# Side-chain swaps in a minibinder against a sigma-54 dependent response regulator

The binder covered a surface of helices and neighbouring loops on a bacterial sigma-54 dependent DNA-binding response regulator, where nonpolar side chains lay among charged ones. All structures and binding outcomes described here were computed rather than measured.

Target sequence: MFQRKILIIDDEDVICKACKMVLNEQEFSCDHCLSGVEGLERVMNGSYDMLLLDMKLKDMDGMEILERVKKEKPDLYVIVITGYSTLANTVKAMKLGANDYLSKPFADHELIKAVKDLLNNDLLNKDQ

Starting 87-residue binder: SKLLERLIEIIKNILERAAELGGDEELLKDFLEEVVKALEAGDYKKALKIIDKYLEKAMKSPNSIVVVTAVVRVKQQVKKFIKLLKQ

Modelled complex:
Amino acid sequence: MFQRKILIIDDEDVICKACKMVLNEQEFSCDHCLSGVEGLERVMNGSYDMLLLDMKLKDMDGMEILERVKKEKPDLYVIVITGYSTLANTVKAMKLGANDYLSKPFADHELIKAVKDLLNNDLLNKDQ
Amino acid sequence: SKLLERLIEIIKNILERAAELGGDEELLKDFLEEVVKALEAGDYKKALKIIDKYLEKAMKSPNSIVVVTAVVRVKQQVKKFIKLLKQ
């Protein structure tokens, strides 16, 4: 089975490093971008299975990235991560196609579960 | 000031949640003490430097995501507070 590829878009380098460390230990391949503009270009031109997307970026609105990504790549899983969520913003992200949502702070096991629930419940699990 | 008291309450709530999620309680306690002391002194540059110092410590702690995400959220709240003071 090919290793699953994850892109992280978050302008906080330490969050990207922490998430990569945990997900690499779970044998996922992870890249990161510290800006929304570069992250959007990279996800559109790359072959990722999942996007971890911070909603509040310095250079772009994460909601715009989510909308654009889901329009062009509807099969790409997107987990939204933020520290500034309201119920309304959460519902809007889910309506735009976000597959899951994590509020900061969150634990290692919450990240692992969110990722595995989506990537391990792919076509093989759907055949049951 | 009432804005400062609200910021400190927000910081305490964030760090309390991180402790409930299994974050390193001694690290979180030390961070709270240092950052609040700097904020109460009005030394916002020092507060941001303390935050950066504790991000490095958080990366080395067990269950690092909990502490890292909590400290980053505190950083965002402090930056928001500083921006409000300049308006």

The starting binder had no reliably modelled position on the target. Each candidate carried one swap and was compared with the baseline, the best design up to that point.

## Histidine in place of Lys75

The first candidate had histidine in place of Lys75 in the binder's fourth helix, where no contacts could yet be assigned. It scored below the baseline and was dropped. Its placement was also uncertain, leaving no structural explanation.

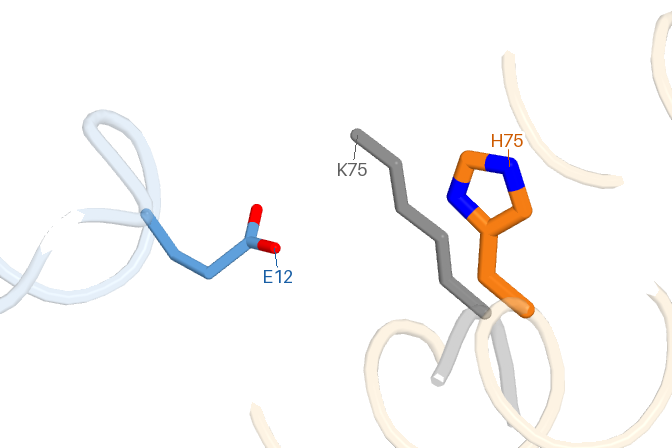
Histidine (orange) in place of binder Lys75 (gray), with target Glu12 (blue). The close-ups each come from a single predicted structure, whose polar contacts are dashed; a bond that most other predictions lack is treated as absent in the text.

## Phenylalanine in place of Ala18

Phenylalanine in place of Ala18 enlarged a side chain in the binder's first helix, again without known contacts. The swap was computed to be unfavorable. The binder still lacked a dependable position, so the cause was unclear.

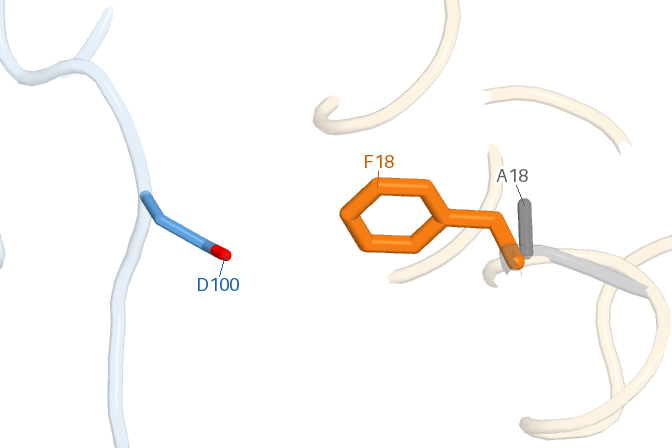
Phenylalanine in place of binder Ala18, with target Asp100 and the old binder overlaid on the new pose.

## Alanine in place of Val66

Alanine in place of Val66 trimmed a fourth-helix residue whose contacts were likewise undefined. This candidate scored above the baseline and replaced it. The binder now had a credible position, with a hydrogen bond between the backbones of Ala66 and target Phe106. The smaller side chain probably let the two chains approach closely.

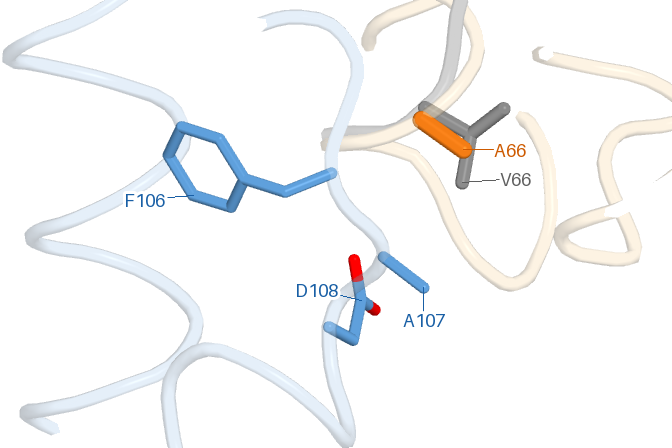
Alanine in place of binder Val66, with target Phe106, Ala107 and Asp108.

## Alanine in place of Val72

Further along that helix, alanine in place of Val72 shortened a side chain lying against target Glu12 and Ile15. The candidate scored level with the baseline, and valine stayed. Alanine reached only Ile15, suggesting that the packing against Glu12 contributed little.

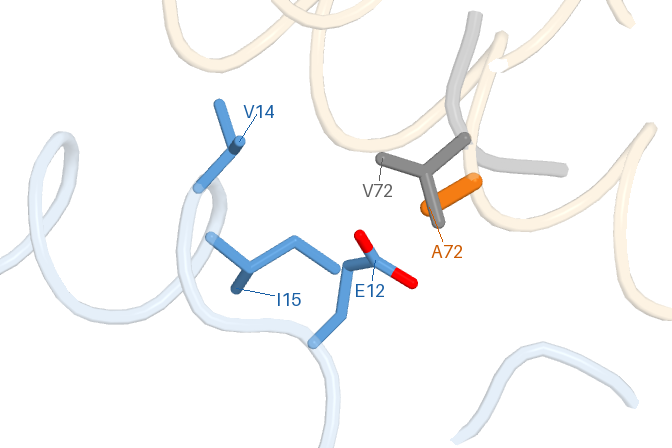
Alanine in place of binder Val72, with target Glu12, Val14 and Ile15.

## Glycine in place of Ala18

Glycine in place of binder Ala18 removed a methyl group that grazed target Pro105. The predicted stability of the complex was essentially unchanged, and alanine was retained. Glycine made similarly marginal contact, so the methyl group seemed dispensable.

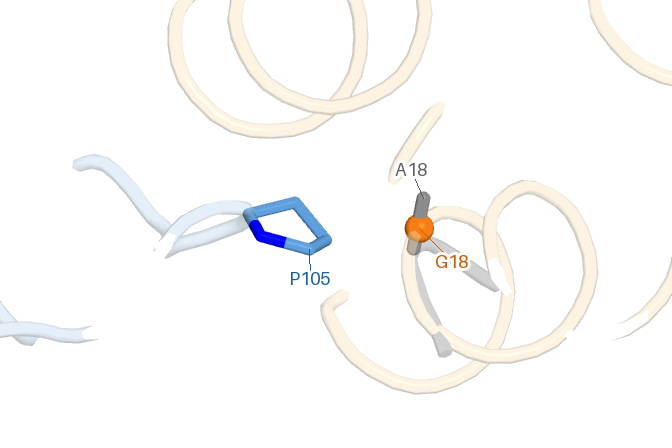
Glycine in place of binder Ala18, with target Pro105.

## Leucine in place of Met59

In the binder's third helix, leucine in place of Met59 altered a residue resting on target Lys17 and Ala18. The swap was predicted to stabilize the complex and was carried forward. Leucine held both contacts and also reached target Met21. Its branched, less flexible side chain may have fitted this helical face more snugly.

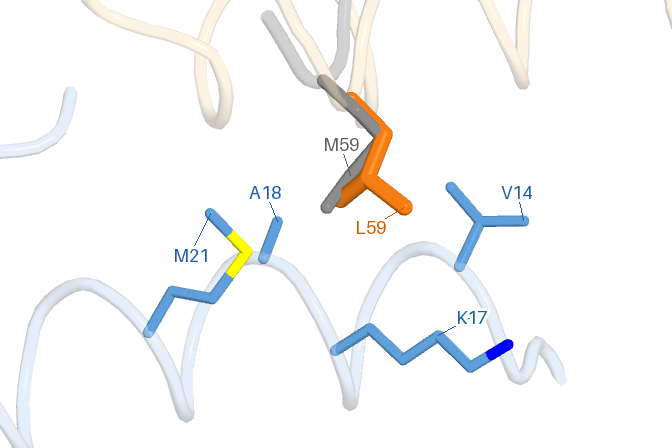
Leucine in place of binder Met59, with target Val14, Lys17, Ala18 and Met21.

## Leucine in place of Ile65

Leucine in place of Ile65 reshaped a fourth-helix side chain nestled among target Ala18, Cys19, Val22, Phe106, Ala107, Asp108 and Leu111. The isoleucine's backbone also hydrogen-bonded to Asp108. The candidate scored far above the baseline and succeeded it.

Leucine kept all of these contacts except Ala107, so added contact did not explain the gain. Leucine branches farther from the backbone and favors helices more than isoleucine does, which may have suited this largely nonpolar pocket.

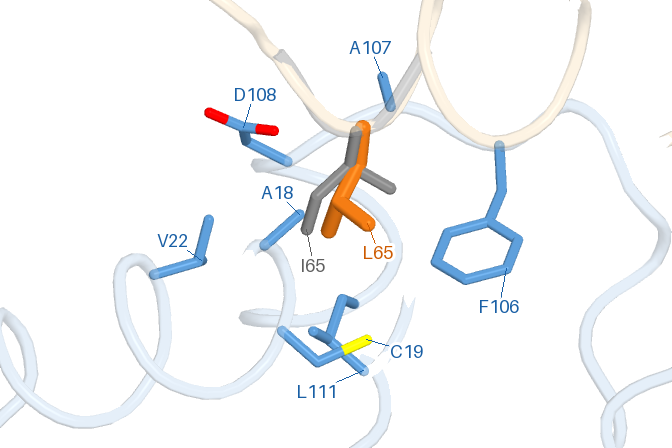
Leucine in place of binder Ile65, with target Ala18, Cys19, Val22, Phe106, Ala107, Asp108 and Leu111.

## Lysine in place of Gln77

Lysine in place of Gln77 put a positive charge where the fourth helix only brushed target Tyr84. This was computed to be unfavorable, and glutamine remained. Lysine found no lasting partner on the target, although losing so faint a contact hardly explained the result.

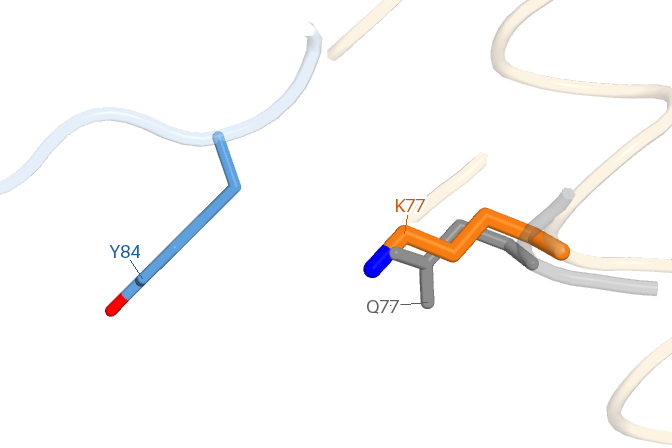
Lysine in place of binder Gln77, with target Tyr84.

## Glycine in place of Leu59

Glycine in place of Leu59 removed a binder side chain that by then covered target Val14, Lys17, Ala18 and Met21. It was predicted to destabilize the complex severely and was discarded.

Glycine made only glancing contact with Val14. Elsewhere, binder Asn63 and Ser64 lost their hydrogen bonds to target Asp108, and binder Val68 separated from target Ala18. The leucine thus appeared to brace the neighbouring interface, and glycine's flexibility may also have loosened the helix.

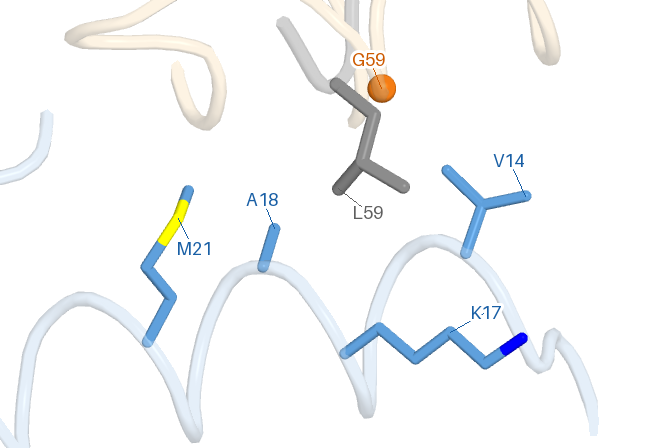
Glycine in place of binder Leu59, with target Val14, Lys17, Ala18 and Met21.

## Histidine in place of Asn63

In the loop before the binder's fourth helix, histidine in place of Asn63 replaced an amide hydrogen-bonded to the backbone of target Asp108. The candidate scored far below the baseline and was set aside.

Histidine still bonded to Asp108, though no longer to its backbone. Binder Ser64 lost its own bond to that residue, while Leu65 exchanged contact with target Val22 for Ala107. The larger ring probably shifted the start of the helix out of position.

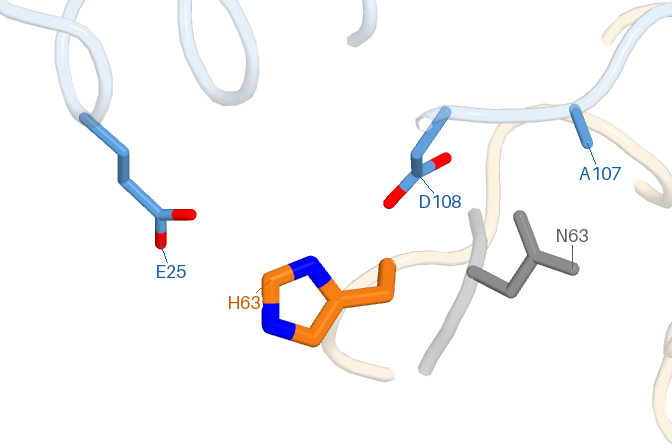
Histidine in place of binder Asn63, with target Glu25, Ala107 and Asp108.

## Methionine in place of Leu65

Methionine in place of Leu65 put an unbranched binder side chain into the pocket formed by target Ala18, Cys19, Val22, Phe106, Asp108 and Leu111. The swap was computed to be unfavorable, so leucine stayed. Methionine preserved those contacts and the backbone bond to Asp108, and touched Ala107 as isoleucine had. Shape therefore seemed to matter more than reach.

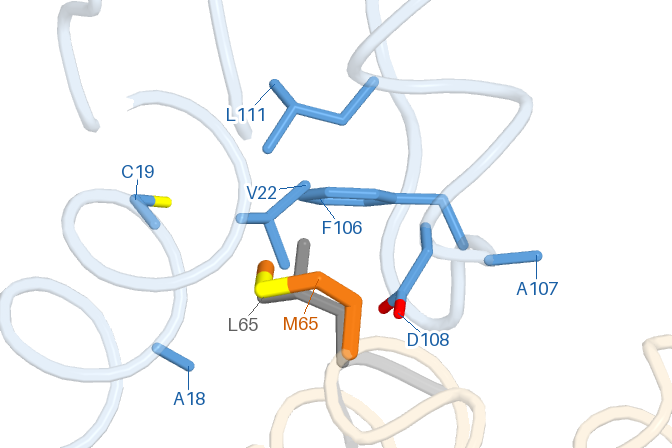
Methionine in place of binder Leu65, with target Ala18, Cys19, Val22, Phe106, Ala107, Asp108 and Leu111.

## Asparagine in place of Ala18

Asparagine in place of binder Ala18 introduced a polar group at the light contact with target Pro105. This candidate scored well below the baseline and was not kept. Asparagine had no persistent target contact, which alone did not account for so large a drop. Since glycine was tolerated and phenylalanine was unfavorable, the binder's own fold may have had room only for a small residue.

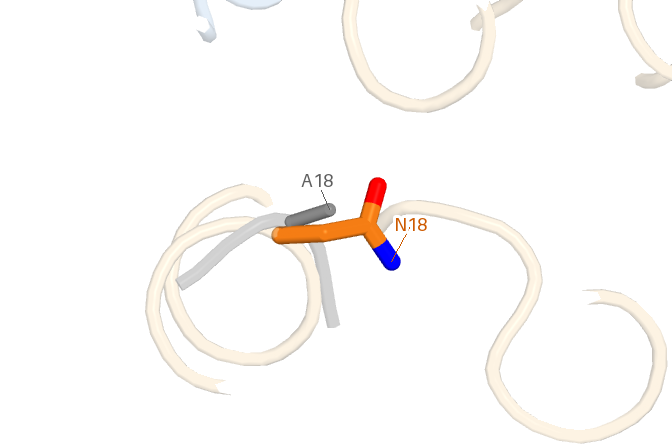
Asparagine in place of binder Ala18, with no target residue near enough to be drawn.

## Valine in place of Ser64

At the start of the fourth helix, valine in place of Ser64 changed a residue whose backbone hydrogen-bonded to target Asp108. The swap was predicted to stabilize the complex and entered the baseline. Valine kept the bond and added contact with target Ala18, probably extending the nonpolar patch between binder Leu59 and Leu65.

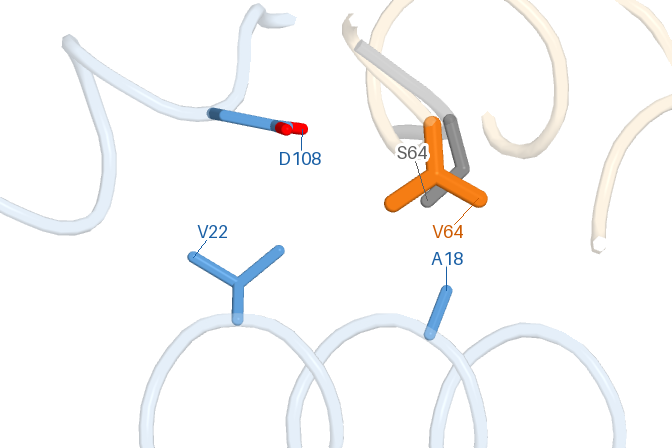
Valine in place of binder Ser64, with target Ala18, Val22 and Asp108.

## Glutamate in place of Gln76

Glutamate in place of Gln76 added a negative charge where the fourth helix skimmed target Glu12 and Lys104. The candidate scored about even with the baseline and was not adopted. Glutamate formed a salt bridge with Lys104, but the cost of shedding water, or repulsion from Glu12, may have offset it.

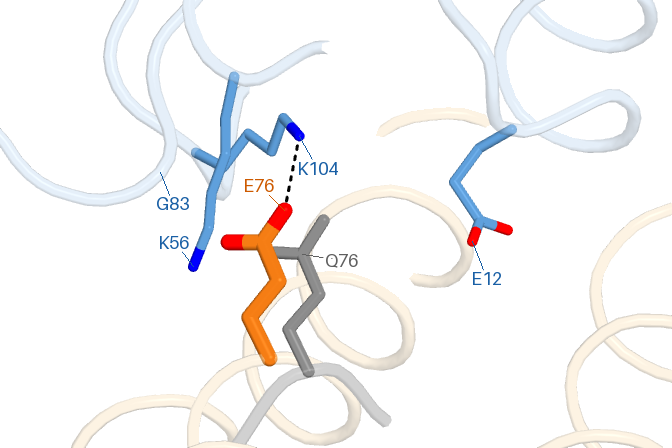
Glutamate in place of binder Gln76, with target Glu12, Lys56, Gly83 and Lys104.

## Lysine in place of Arg73

Lysine in place of Arg73 conserved the charge of a fourth-helix residue that lay against target Lys104 and hydrogen-bonded to its backbone. The swap was computed to be neutral, and arginine was retained. Lysine kept the bond without the packing, suggesting that the packing mattered little.

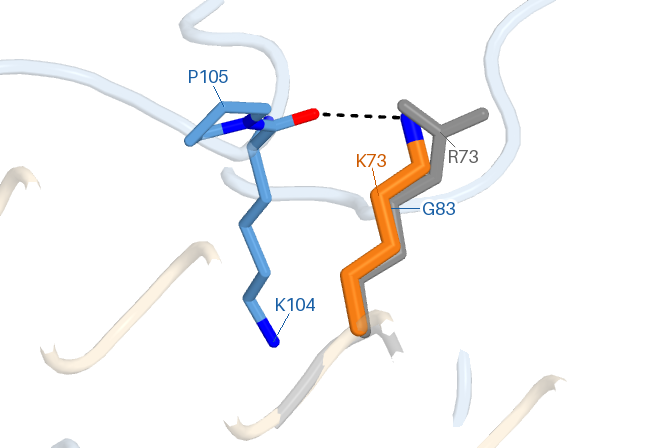
Lysine in place of binder Arg73, with target Gly83, Lys104 and Pro105.

## Isoleucine in place of Ala66

Isoleucine in place of Ala66 enlarged a binder residue that touched target Ala107 and shared a backbone hydrogen bond with Phe106. It was predicted to destabilize the complex strongly, and alanine stayed. Both contacts survived, so they did not explain the loss. Like the original valine, isoleucine branches next to the backbone, and such bulk probably strained this close approach.

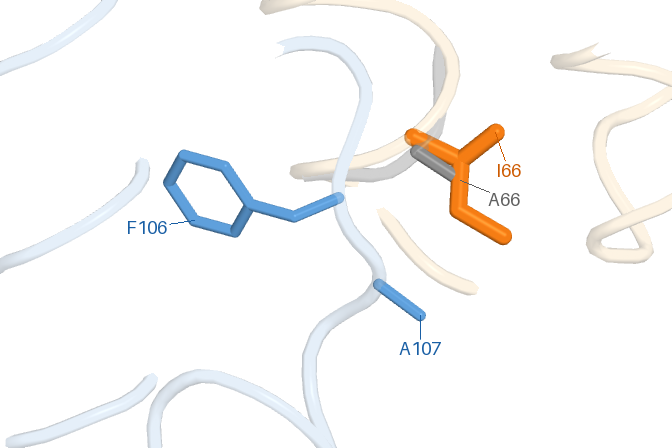
Isoleucine in place of binder Ala66, with target Phe106 and Ala107.

## The best design and what the target favored

The best design combined leucine in place of Met59, valine in place of Ser64, leucine in place of Ile65 and alanine in place of Val66. It scored far above the starting binder, and its interface was modelled with confidence.

Final sequence: SKLLERLIEIIKNILERAAELGGDEELLKDFLEEVVKALEAGDYKKALKIIDKYLEKALKSPNVLAVVTAVVRVKQQVKKFIKLLKQ

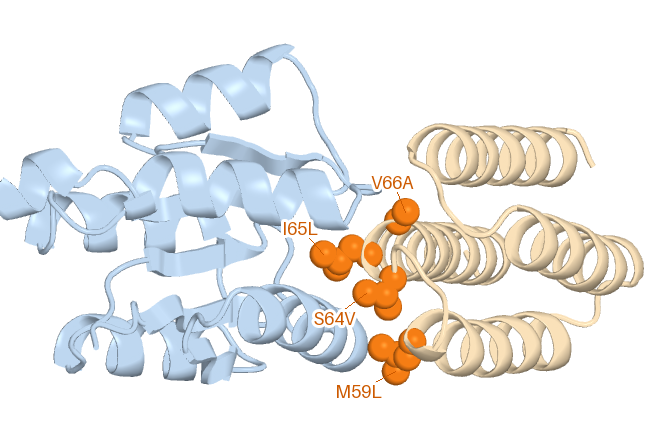
The final complex, with the target in pale blue, the binder in pale orange and the changed side chains as orange spheres.

The predictions favored nonpolar side chains against the target helix running through Val14 to Val22. Leucine was preferred at binder position 65, in the pocket between that helix and target Phe106 and Leu111. Leucine at 59 and valine at 64 covered the adjacent surface, supported by binder Leu55, Val68 and Val72.

Along target Lys104 to Asp108, the predictions favored a close fit secured by hydrogen bonds involving the backbone. That called for compact asparagine at binder position 63 and small alanine at 66, with the backbones of 64 and 65 bonding to target Asp108. Binder Thr69 and Arg73 added bonds to the target backbone, while Arg17, Leu21 and Ala70 covered target Pro105.

The periphery offered less. Binder Lys75 paired with target Glu12, but a new salt bridge from position 76 brought no computed benefit. The predictions argued against branched bulk at binder position 66, glycine at 59, histidine at 63, isoleucine or methionine at 65, lysine at 77 and residues larger than alanine at 18. Histidine at 75 was also unfavorable, though it was tested only while the binder's placement was uncertain.